Student: The target is a DUF2171 domain-containing protein from Deinococcus sp.

Target sequence: MTNNDMGQSGMEAVDKALDQELRDAITEHLQVKDSNGEHVGTVDHMDGDRVKLTRSDSVDGQHHYLNLSDVKSADAVAVYLEKPRAELDFQTE

Starting nanobody, numbered sequentially: QVQLQESGGGLVQPGGSLRLSCAASGTDISLNLMGWYRQAPGKERELVASILPDGRTNYAESVEGRFTISRDNVKNTLYLQMNSLKPEDTAMYYCRDRPTKSWGQGTQVTVSS

A model of the two together, with the target as the first chain:
């Protein structure tokens, strides 16, 4: 018995193509802003499904990474995240 | 609560045109990556068109040149203009609001002679 609820599903497979469009929009040097509009980093490049941030904009001199799932949108100026900084899962190498 | 409601589907002959609408509430589509998907019987749901907040668009190869995605930010409504329709375009069409992961209920497009 299957419940195929397409309205509220977390079915990431259906988002693969939209995720690719979003990845293509995330380019070097874009600002990265959290949901409050606060600057949290600068895009170095996309590393698969992670947004790699520059060292120069890092508090510890290391590249930090954010999951694409945390990205709400992007435009020619910035990448906009879904959550405030305190709730984001920044990863290091 | 986010609601997306598709409309504008119908029965049309090959070569015909339809314009689909997706009226949105509870989300501001001008800020979101939005998409039109379709699902034919026995097939997986596939993305046919997308639009970014800055207006950049992308299309599946099978519909490029025939379909146009657009939006009216004042009406908070997403559109899909479908021209030169083919039997292969027969499907249920859904709009998708990526940030909120919301779907509409779909509108049926049937292209047959």
């Amino acid at each position: 018995m299957t419940n195929n609820d397409m309205g509220q599903s977390g079915m990431e497979a259906v988002d693969k193509a939209l995720d690719q469009e979003l990845r293509d929009a995330i380019t070097e040097h874009l600002q990265v802003k959290d949901s409050n509009g606060e600057h949290v980093g600068t895009v170095d490049h996309m590393d698969g499904d992670r947004v790699k941030l520059t060292r120069s904009d890092s508090v510890d001199g290391q590249h930090h990474y954010l999951n694409l799932s945390d990205v709400k949108s992007a435009d020619a100026v910035a990448v906009y995240l879904e959550k405030p900084r305190a709730e984001l899962d920044f990863q290091t190498e | 609560q986010v609601q997306l409601q598709e409309s504008g589907g119908g029965l049309v002959q090959p070569g015909g045109s339809l314009r689909l609408s997706c009226a949105a509430s509870g989300t501001d589509i001008s800020l979101n990556l939005m998409g039109w998907y379709r699902q034919a019987p026995g097939k997986e749901r596939e993305l046919v068109a997308s639009i970014l907040p800055d207006g950049r668009t992308n299309y599946a190869e099978s519909v490029e040149g025939r379909f146009t995605i657009s939006r009216d930010n004042v009406k908070n409504t997403l559109y899909l203009q479908m021209n030169s329709l083919k039997p292969e375009d027969t499907a249920m069409y859904y709009c998708r609001d990526r940030p909120t992961k919301s779907w509409g209920q779909g509108t049926q497009v049937t292209v047959s002679s």

Tutor: Every structure and change in binding here is computed from modelled interfaces, not measured.

Student: Is the nanobody with p.Leu33Ile and p.Asp54Asn predicted to retain less affinity than the starting design, our reference?

Tutor: Yes, far less. In the reference, Leu33 of CDR1 rests against target Leu18 and Leu22, and Asp54 of CDR2 against target Asp75. The mutant has no reliable pose, and either substitution could be responsible.

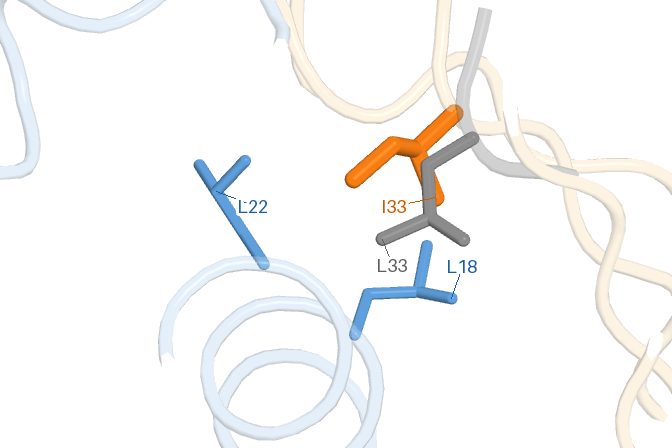
The p.Leu33Ile site by target Leu18 and Leu22, with the old side chain gray, the new one orange and target residues blue. These views use one predicted model apiece and draw its polar contacts as dashes; some don't hold up in repeat predictions, and the text doesn't count them.

Student: How does p.Gly35Lys fare against the reference?

Tutor: Far worse, by prediction. Binder Gly35, in CDR1, only grazes target Leu18, and with lysine the model cannot settle on a placement. A long, charged side chain probably finds no room beside that hydrophobic residue.

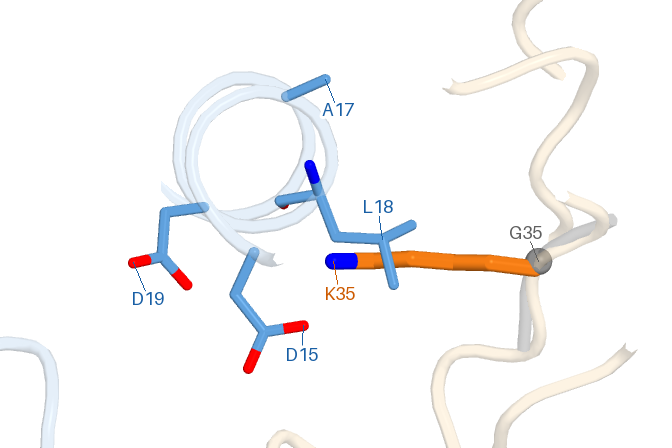
The p.Gly35Lys mutant laid onto the reference pose, near target Asp15, Ala17, Leu18 and Asp19.

Student: What is your verdict on p.Leu33Ile alone: a help, a hindrance or neither?

Tutor: A predicted hindrance. Isoleucine keeps the contact with target Leu22 but loses Leu18. It is as hydrophobic as leucine but branches closer to the backbone, so shape seems to matter here.

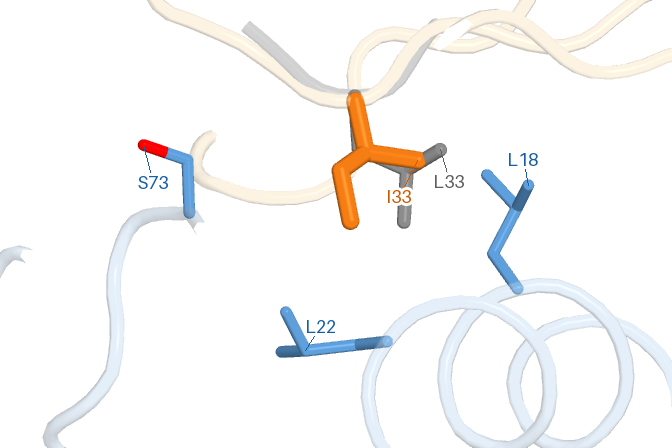
The p.Leu33Ile substitution beside target Leu18, Leu22 and Ser73.

Student: Do p.Pro53Leu and p.Arg98Ile together leave less affinity?

Tutor: Yes, much less is predicted. Binder Pro53, in CDR2, lies against target Ser73. Arg98, in CDR3, leans on target Leu18 and Leu22, forms a salt bridge with Asp19 and hydrogen-bonds to the Val71 backbone. Isoleucine cannot supply those polar links, but with no dependable pose and paired substitutions, the blame stays unassigned.

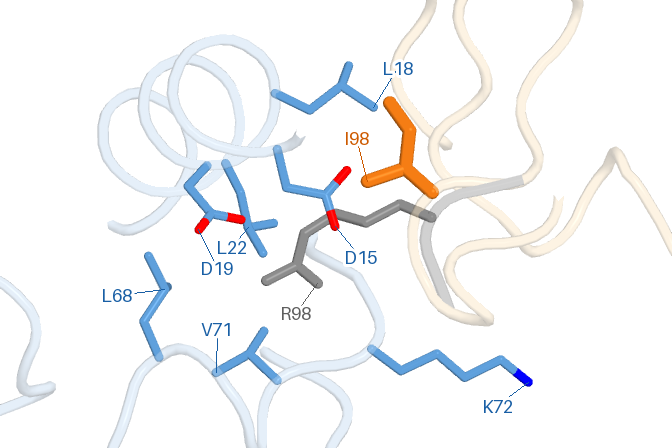
The p.Arg98Ile site laid onto the reference pose, near target Leu18, Asp19, Leu22 and Val71.

Student: How does p.Arg98Gly compare?

Tutor: It is expected to fare far worse, and no convincing pose emerges. Glycine removes both the hydrocarbon stem that covers the target's leucines and the charged tip that reaches its Asp19 and Val71. That suggests arginine is an anchor.

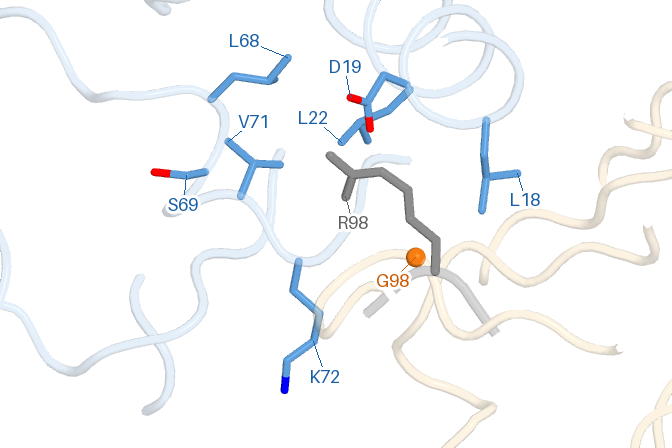
The p.Arg98Gly substitution with target Leu18, Asp19, Leu22 and Val71.

Student: Is p.Gly35Val a help or a hindrance?

Tutor: A large hindrance in the model, with no trustworthy placement. Valine might seem a good partner for target Leu18, yet it suffers as lysine does. I infer that the binder lacks space here, or needs glycine's backbone freedom.

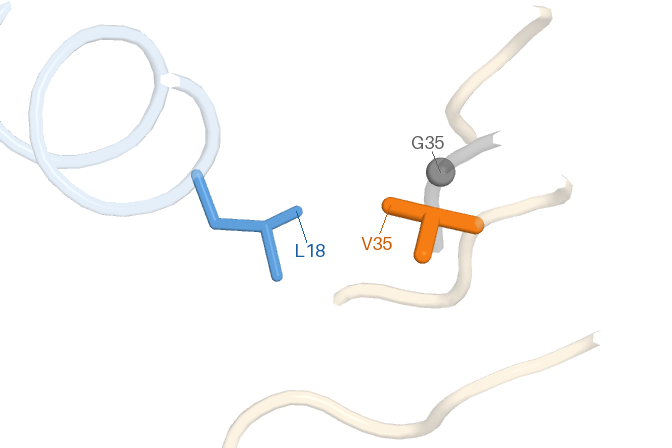
The p.Gly35Val substitution next to target Leu18.

Student: Does p.Pro53Asn retain less affinity than the reference?

Tutor: No, it is predicted to hold more, and becomes the reference. Proline simply rests on target Ser73, whereas asparagine adds hydrogen bonds to it through both backbone and side chain. A polar amide seems to suit this strand of the target.

Elsewhere, binder Leu33 gains a backbone-to-backbone hydrogen bond with target Lys72. Binder Arg96 gives up touching target Leu18 but gains a salt bridge with Glu12, which binder Lys101 now contacts too.

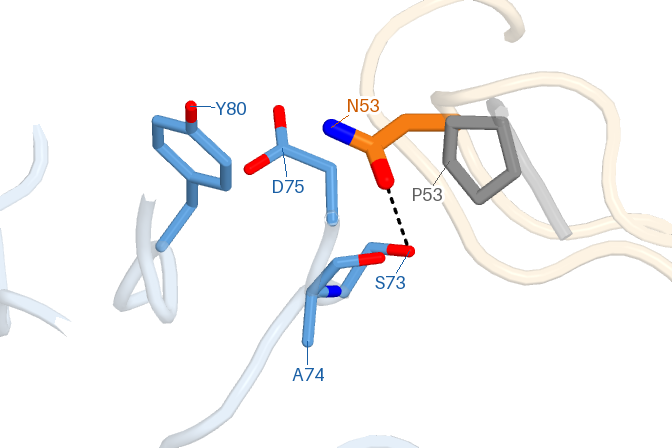
The p.Pro53Asn substitution beside target Ser73, Ala74, Asp75 and Tyr80.

Student: How does the mutant with p.Leu52Ala and p.Asn53Glu fare?

Tutor: Far worse in the prediction, without a credible pose. Binder Leu52, in CDR2, brushes target Leu22, Ala25, Ser73 and Ala74, and alanine may leave a gap. Glutamate replaces the amide bonded to Ser73 with a negative charge near target Asp75. Either could do harm.

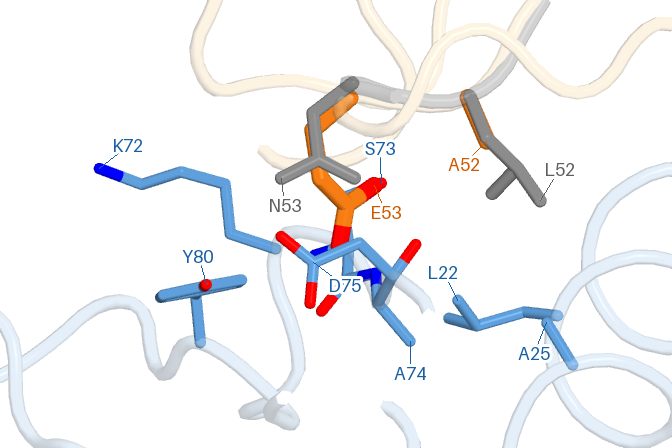
The p.Leu52Ala and p.Asn53Glu mutant laid onto the reference pose, near target Leu22, Ala25, Ser73 and Asp75.

Student: What is the verdict on p.Arg96Lys?

Tutor: A large predicted hindrance. Binder Arg96, in CDR3, forms salt bridges with target Glu12 and Asp15. Lysine keeps Asp15 and touches Leu18, but misses Glu12. The binder also loses the Leu33 and Pro99 contacts with target Lys72, and Lys101's with Glu12, while its Arg45 and Trp103 pick up target Val14 and Met11, respectively. Charge alone seems insufficient; arginine's broad tip probably spans the acids better.

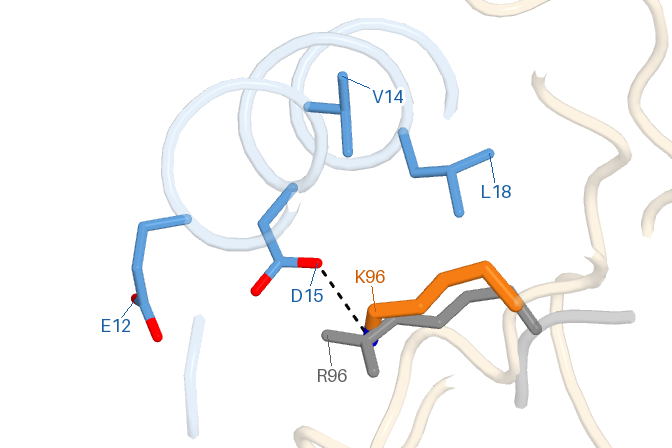
The p.Arg96Lys substitution with target Glu12, Val14, Asp15 and Leu18.

Student: Is less affinity retained with p.Asn32Asp and p.Arg96Tyr?

Tutor: Yes, far less by computation. In CDR1, Asp32 turns a simple contact with target Lys72 into a salt bridge. Tyr96 lies against target Met11, Val14 and Leu18 and hydrogen-bonds to Asp15, but arginine's salt bridges vanish, as does binder Lys101's contact with Glu12. Losing arginine is a plausible cause, given the lysine mutant, though Asp32 is untested alone.

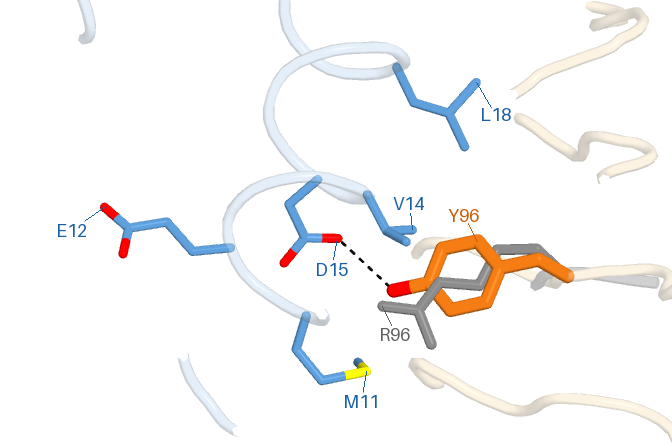
The p.Arg96Tyr site among target Met11, Glu12, Val14, Asp15 and Leu18.

Student: How do p.Leu33Ile and p.Ser50Asp fare together?

Tutor: They are modelled as far worse, with no reliable placement. Binder Leu33 contacts target Leu18 and bonds to the Lys72 backbone, and isoleucine was already unfavorable in the starting design. Ser50, in CDR2, skims target Leu18 and Glu21, so aspartate might add repulsion from Glu21.

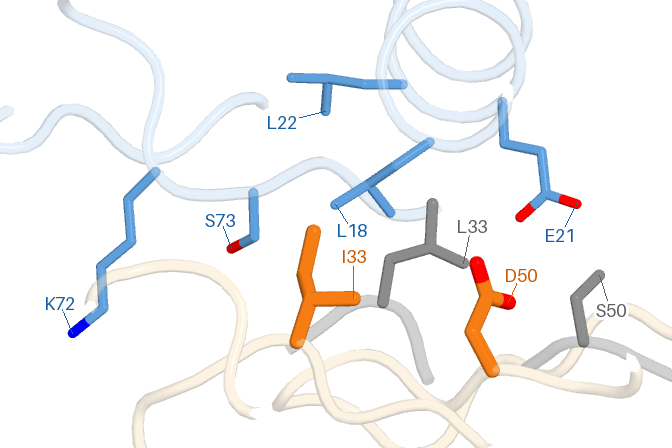
The p.Leu33Ile and p.Ser50Asp substitutions near target Leu18, Glu21, Leu22 and Lys72.

Student: Does p.Arg98Gly help or hinder now that the reference carries Asn53?

Tutor: It is predicted to hinder greatly, again leaving the pose uncertain. Here arginine touches target Leu18, pairs with Asp19 and hydrogen-bonds to the backbones of Leu68 and Val71. The gain in CDR2 apparently cannot cover for losing that.

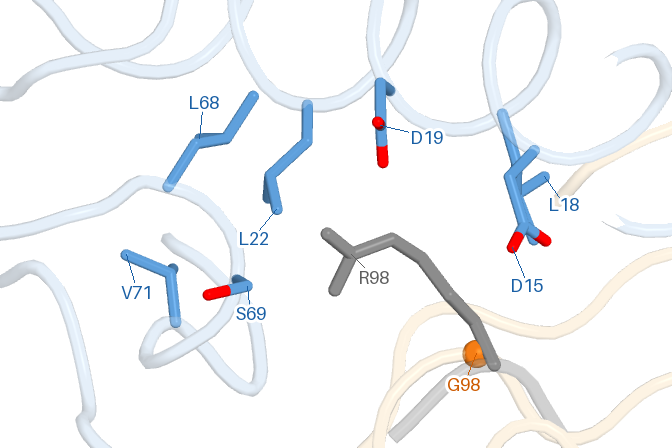
The p.Arg98Gly substitution with target Leu18, Asp19, Leu68 and Val71.

Student: Does p.Asn58Ser retain less affinity?

Tutor: No, about the same is expected, so the reference keeps Asn58. This CDR2 residue sits against target Glu21. Serine preserves the contact and adds a hydrogen bond without a clear benefit, so either small polar side chain seems acceptable.

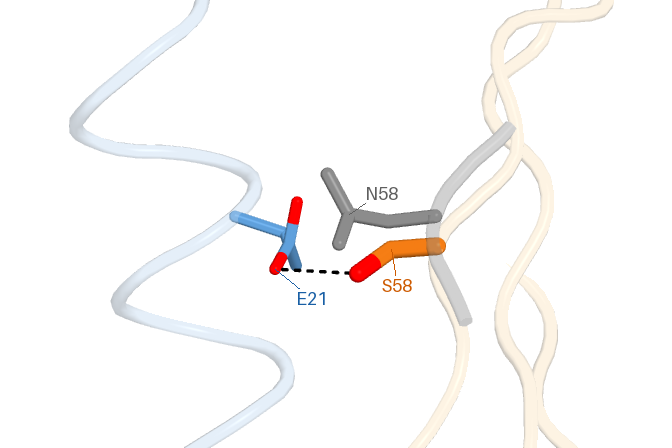
The p.Asn58Ser substitution beside target Glu21.

Student: How does the combination of p.Leu31Asp and p.Leu33Thr compare?

Tutor: Its predicted binding is far worse. In CDR1, Leu31 grazes target Lys72 and Ser73, while aspartate grazes only Ser73. Thr33 still meets target Leu18 but lacks the backbone bond to Lys72. Threonine branches early, like isoleucine, which may matter, but the substitutions cannot be separated.

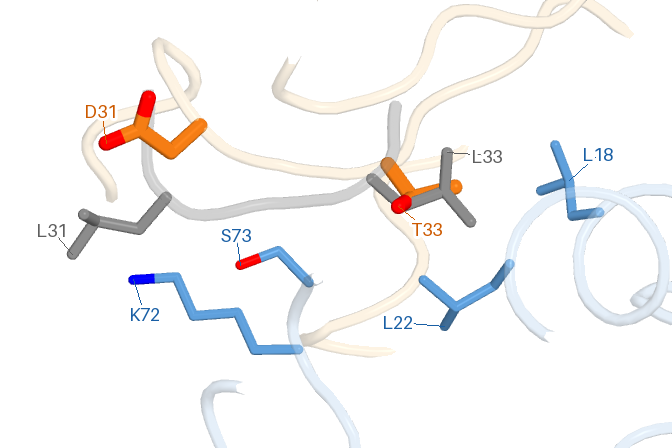
The p.Leu31Asp and p.Leu33Thr substitutions near target Leu18, Leu22, Lys72 and Ser73.

Student: Is p.Asn53Val a help, a hindrance or neither?

Tutor: A hindrance, the model says. Valine touches target Ser73 without hydrogen-bonding to it. Binder Arg96 returns to target Leu18, and the links to Lys72 and Glu12 that arrived with asparagine disappear. This reversal suggests that asparagine contributes more than just the removal of proline.

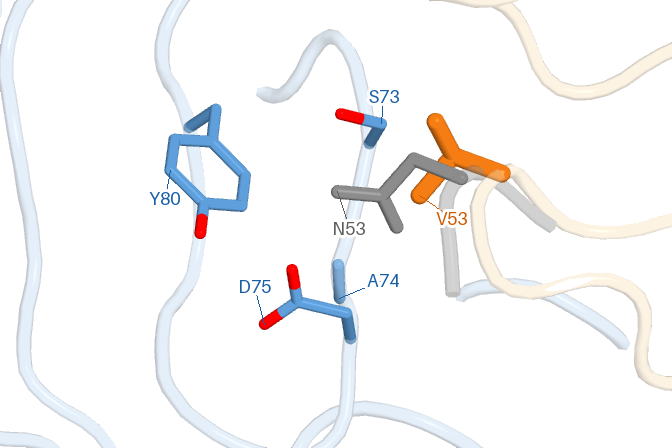
The p.Asn53Val substitution beside target Ser73, Ala74, Asp75 and Tyr80.

Student: Does the mutant with p.Ile29Val and p.Asp54Ser retain less affinity?

Tutor: No, it is computed to hold more, and both substitutions enter the reference. Binder position 29, in CDR1, has no lasting target contact with either side chain. Ser54 rests against target Asp75 as aspartate did, and binder Asn53 gains a hydrogen bond to Asp75. Relief of repulsion between the aspartates is a reasonable guess, but neither substitution is tested alone.

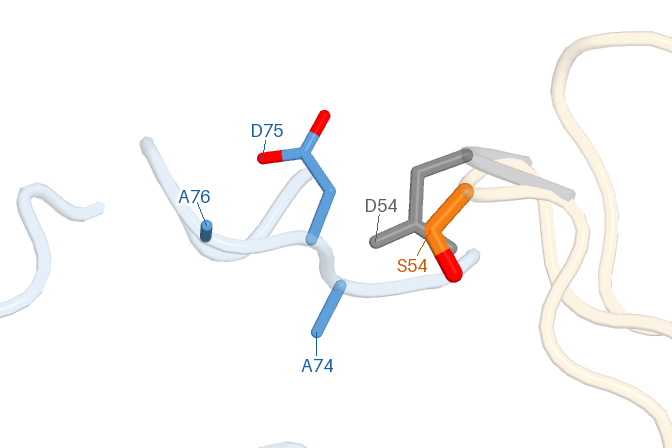
The p.Asp54Ser site near target Ala74, Asp75 and Ala76.

Student: How does p.Thr100Tyr fare?

Tutor: Worse, by prediction. Binder Thr100, in CDR3, only brushes target Glu82, and tyrosine makes no consistent target contact. So small a change in contacts does not explain the decline.

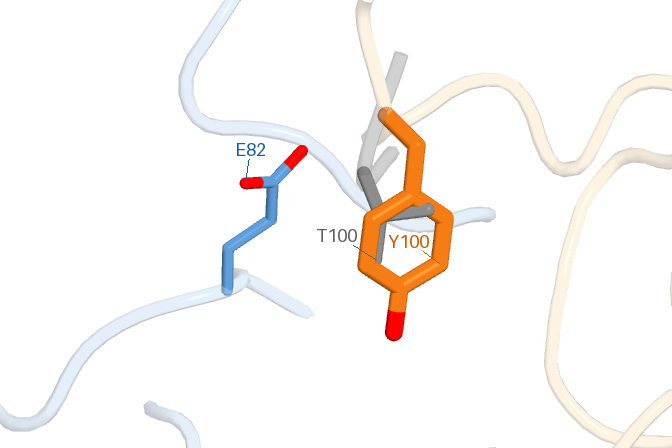
The p.Thr100Tyr substitution near target Glu82.

Student: What is your verdict on p.Leu52Phe?

Tutor: An expected hindrance. The ring presses on target Glu21, Leu22 and Ala25, which leucine only skims, and binder Ser50 gains a hydrogen bond to Glu21. However, binder Asn32 loses target Lys72, and binder Ser54 loses target Asp75. The extra bulk may favor the helix at the expense of the strand.

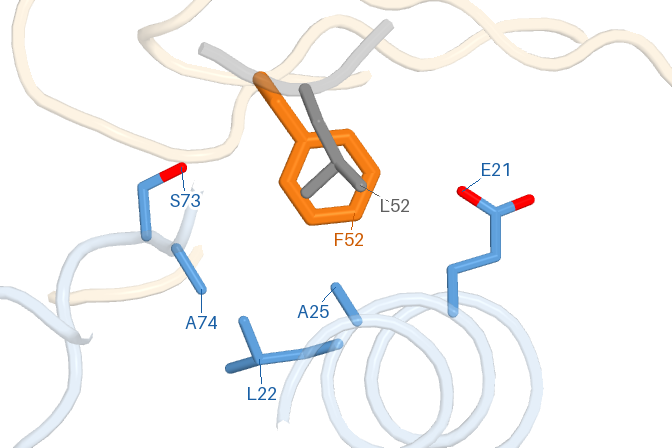
The p.Leu52Phe substitution with target Glu21, Leu22, Ala25, Ser73 and Ala74.

Student: Do p.Leu52Phe and p.Pro99Ile together retain less affinity than the reference?

Tutor: Yes, far less is predicted. Phe52 makes the same helix contacts, binder Ser50 again bonds to target Glu21, and Ser54 again loses Asp75. In CDR3, Pro99 touches target Lys72 and Glu82, whereas isoleucine keeps only Glu82, although binder Arg98 gains target Leu22. Since phenylalanine alone costs less, replacing proline probably adds harm, perhaps by loosening the loop.

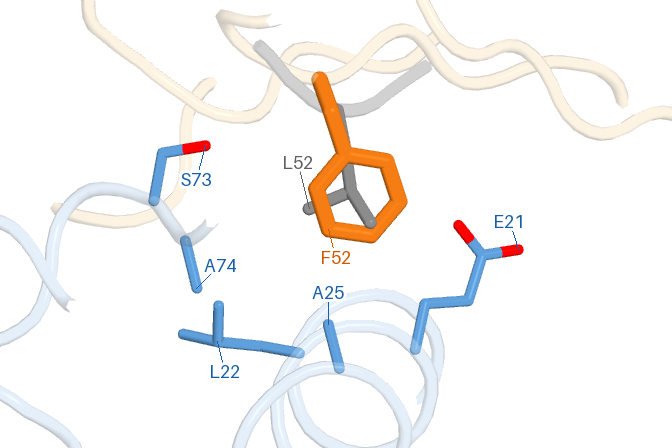
The p.Leu52Phe site with target Glu21, Leu22, Ala25, Ser73 and Ala74.

Student: Which design is best overall?

Tutor: The one carrying p.Ile29Val, p.Pro53Asn and p.Asp54Ser. It is predicted to bind far better than the start, with moderate confidence in its interface.

Final sequence: QVQLQESGGGLVQPGGSLRLSCAASGTDVSLNLMGWYRQAPGKERELVASILNSGRTNYAESVEGRFTISRDNVKNTLYLQMNSLKPEDTAMYYCRDRPTKSWGQGTQVTVSS

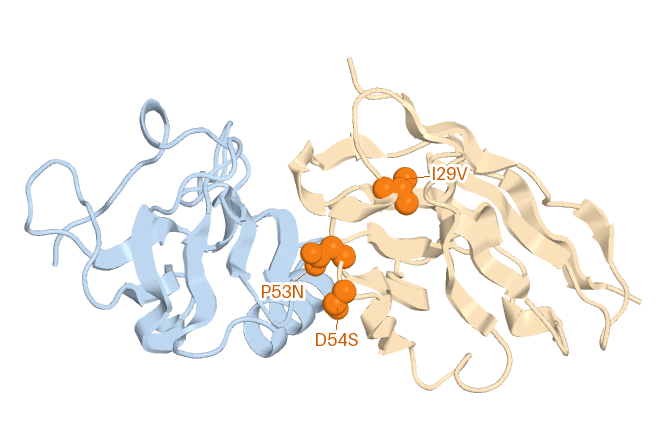
The whole final complex, with the target pale blue, the binder pale orange and side chains that differ from the start as orange spheres.

Student: What does this target want from a binder?

Tutor: The predictions favor hydrophobic cover for target Val14, Leu18 and Leu22, combined with well-placed positive charge. Binder Leu33 covers the leucines and bonds to the target's Lys72 backbone. Framework residues Tyr37, Leu47 and Trp103 also meet this patch, though none is varied here. Arginine is favored at binder position 96, for target Glu12 and Asp15, and at 98, for Asp19 and the Leu68 and Val71 backbones.

Along target Ser73 to Asp75, the predictions favor neutral hydrogen-bonding side chains: asparagine at binder position 53 and, less certainly, serine at 54. Binder position 58 accepts asparagine or serine opposite target Glu21, and proline looks worth keeping at 99.

They disfavor enlarging binder Gly35, early-branching residues at 33, valine at 53, aromatic rings at 52 or 100, and replacing either arginine, even with lysine at 96. Adding acids near the target's own also looks risky, although that evidence comes only from paired substitutions.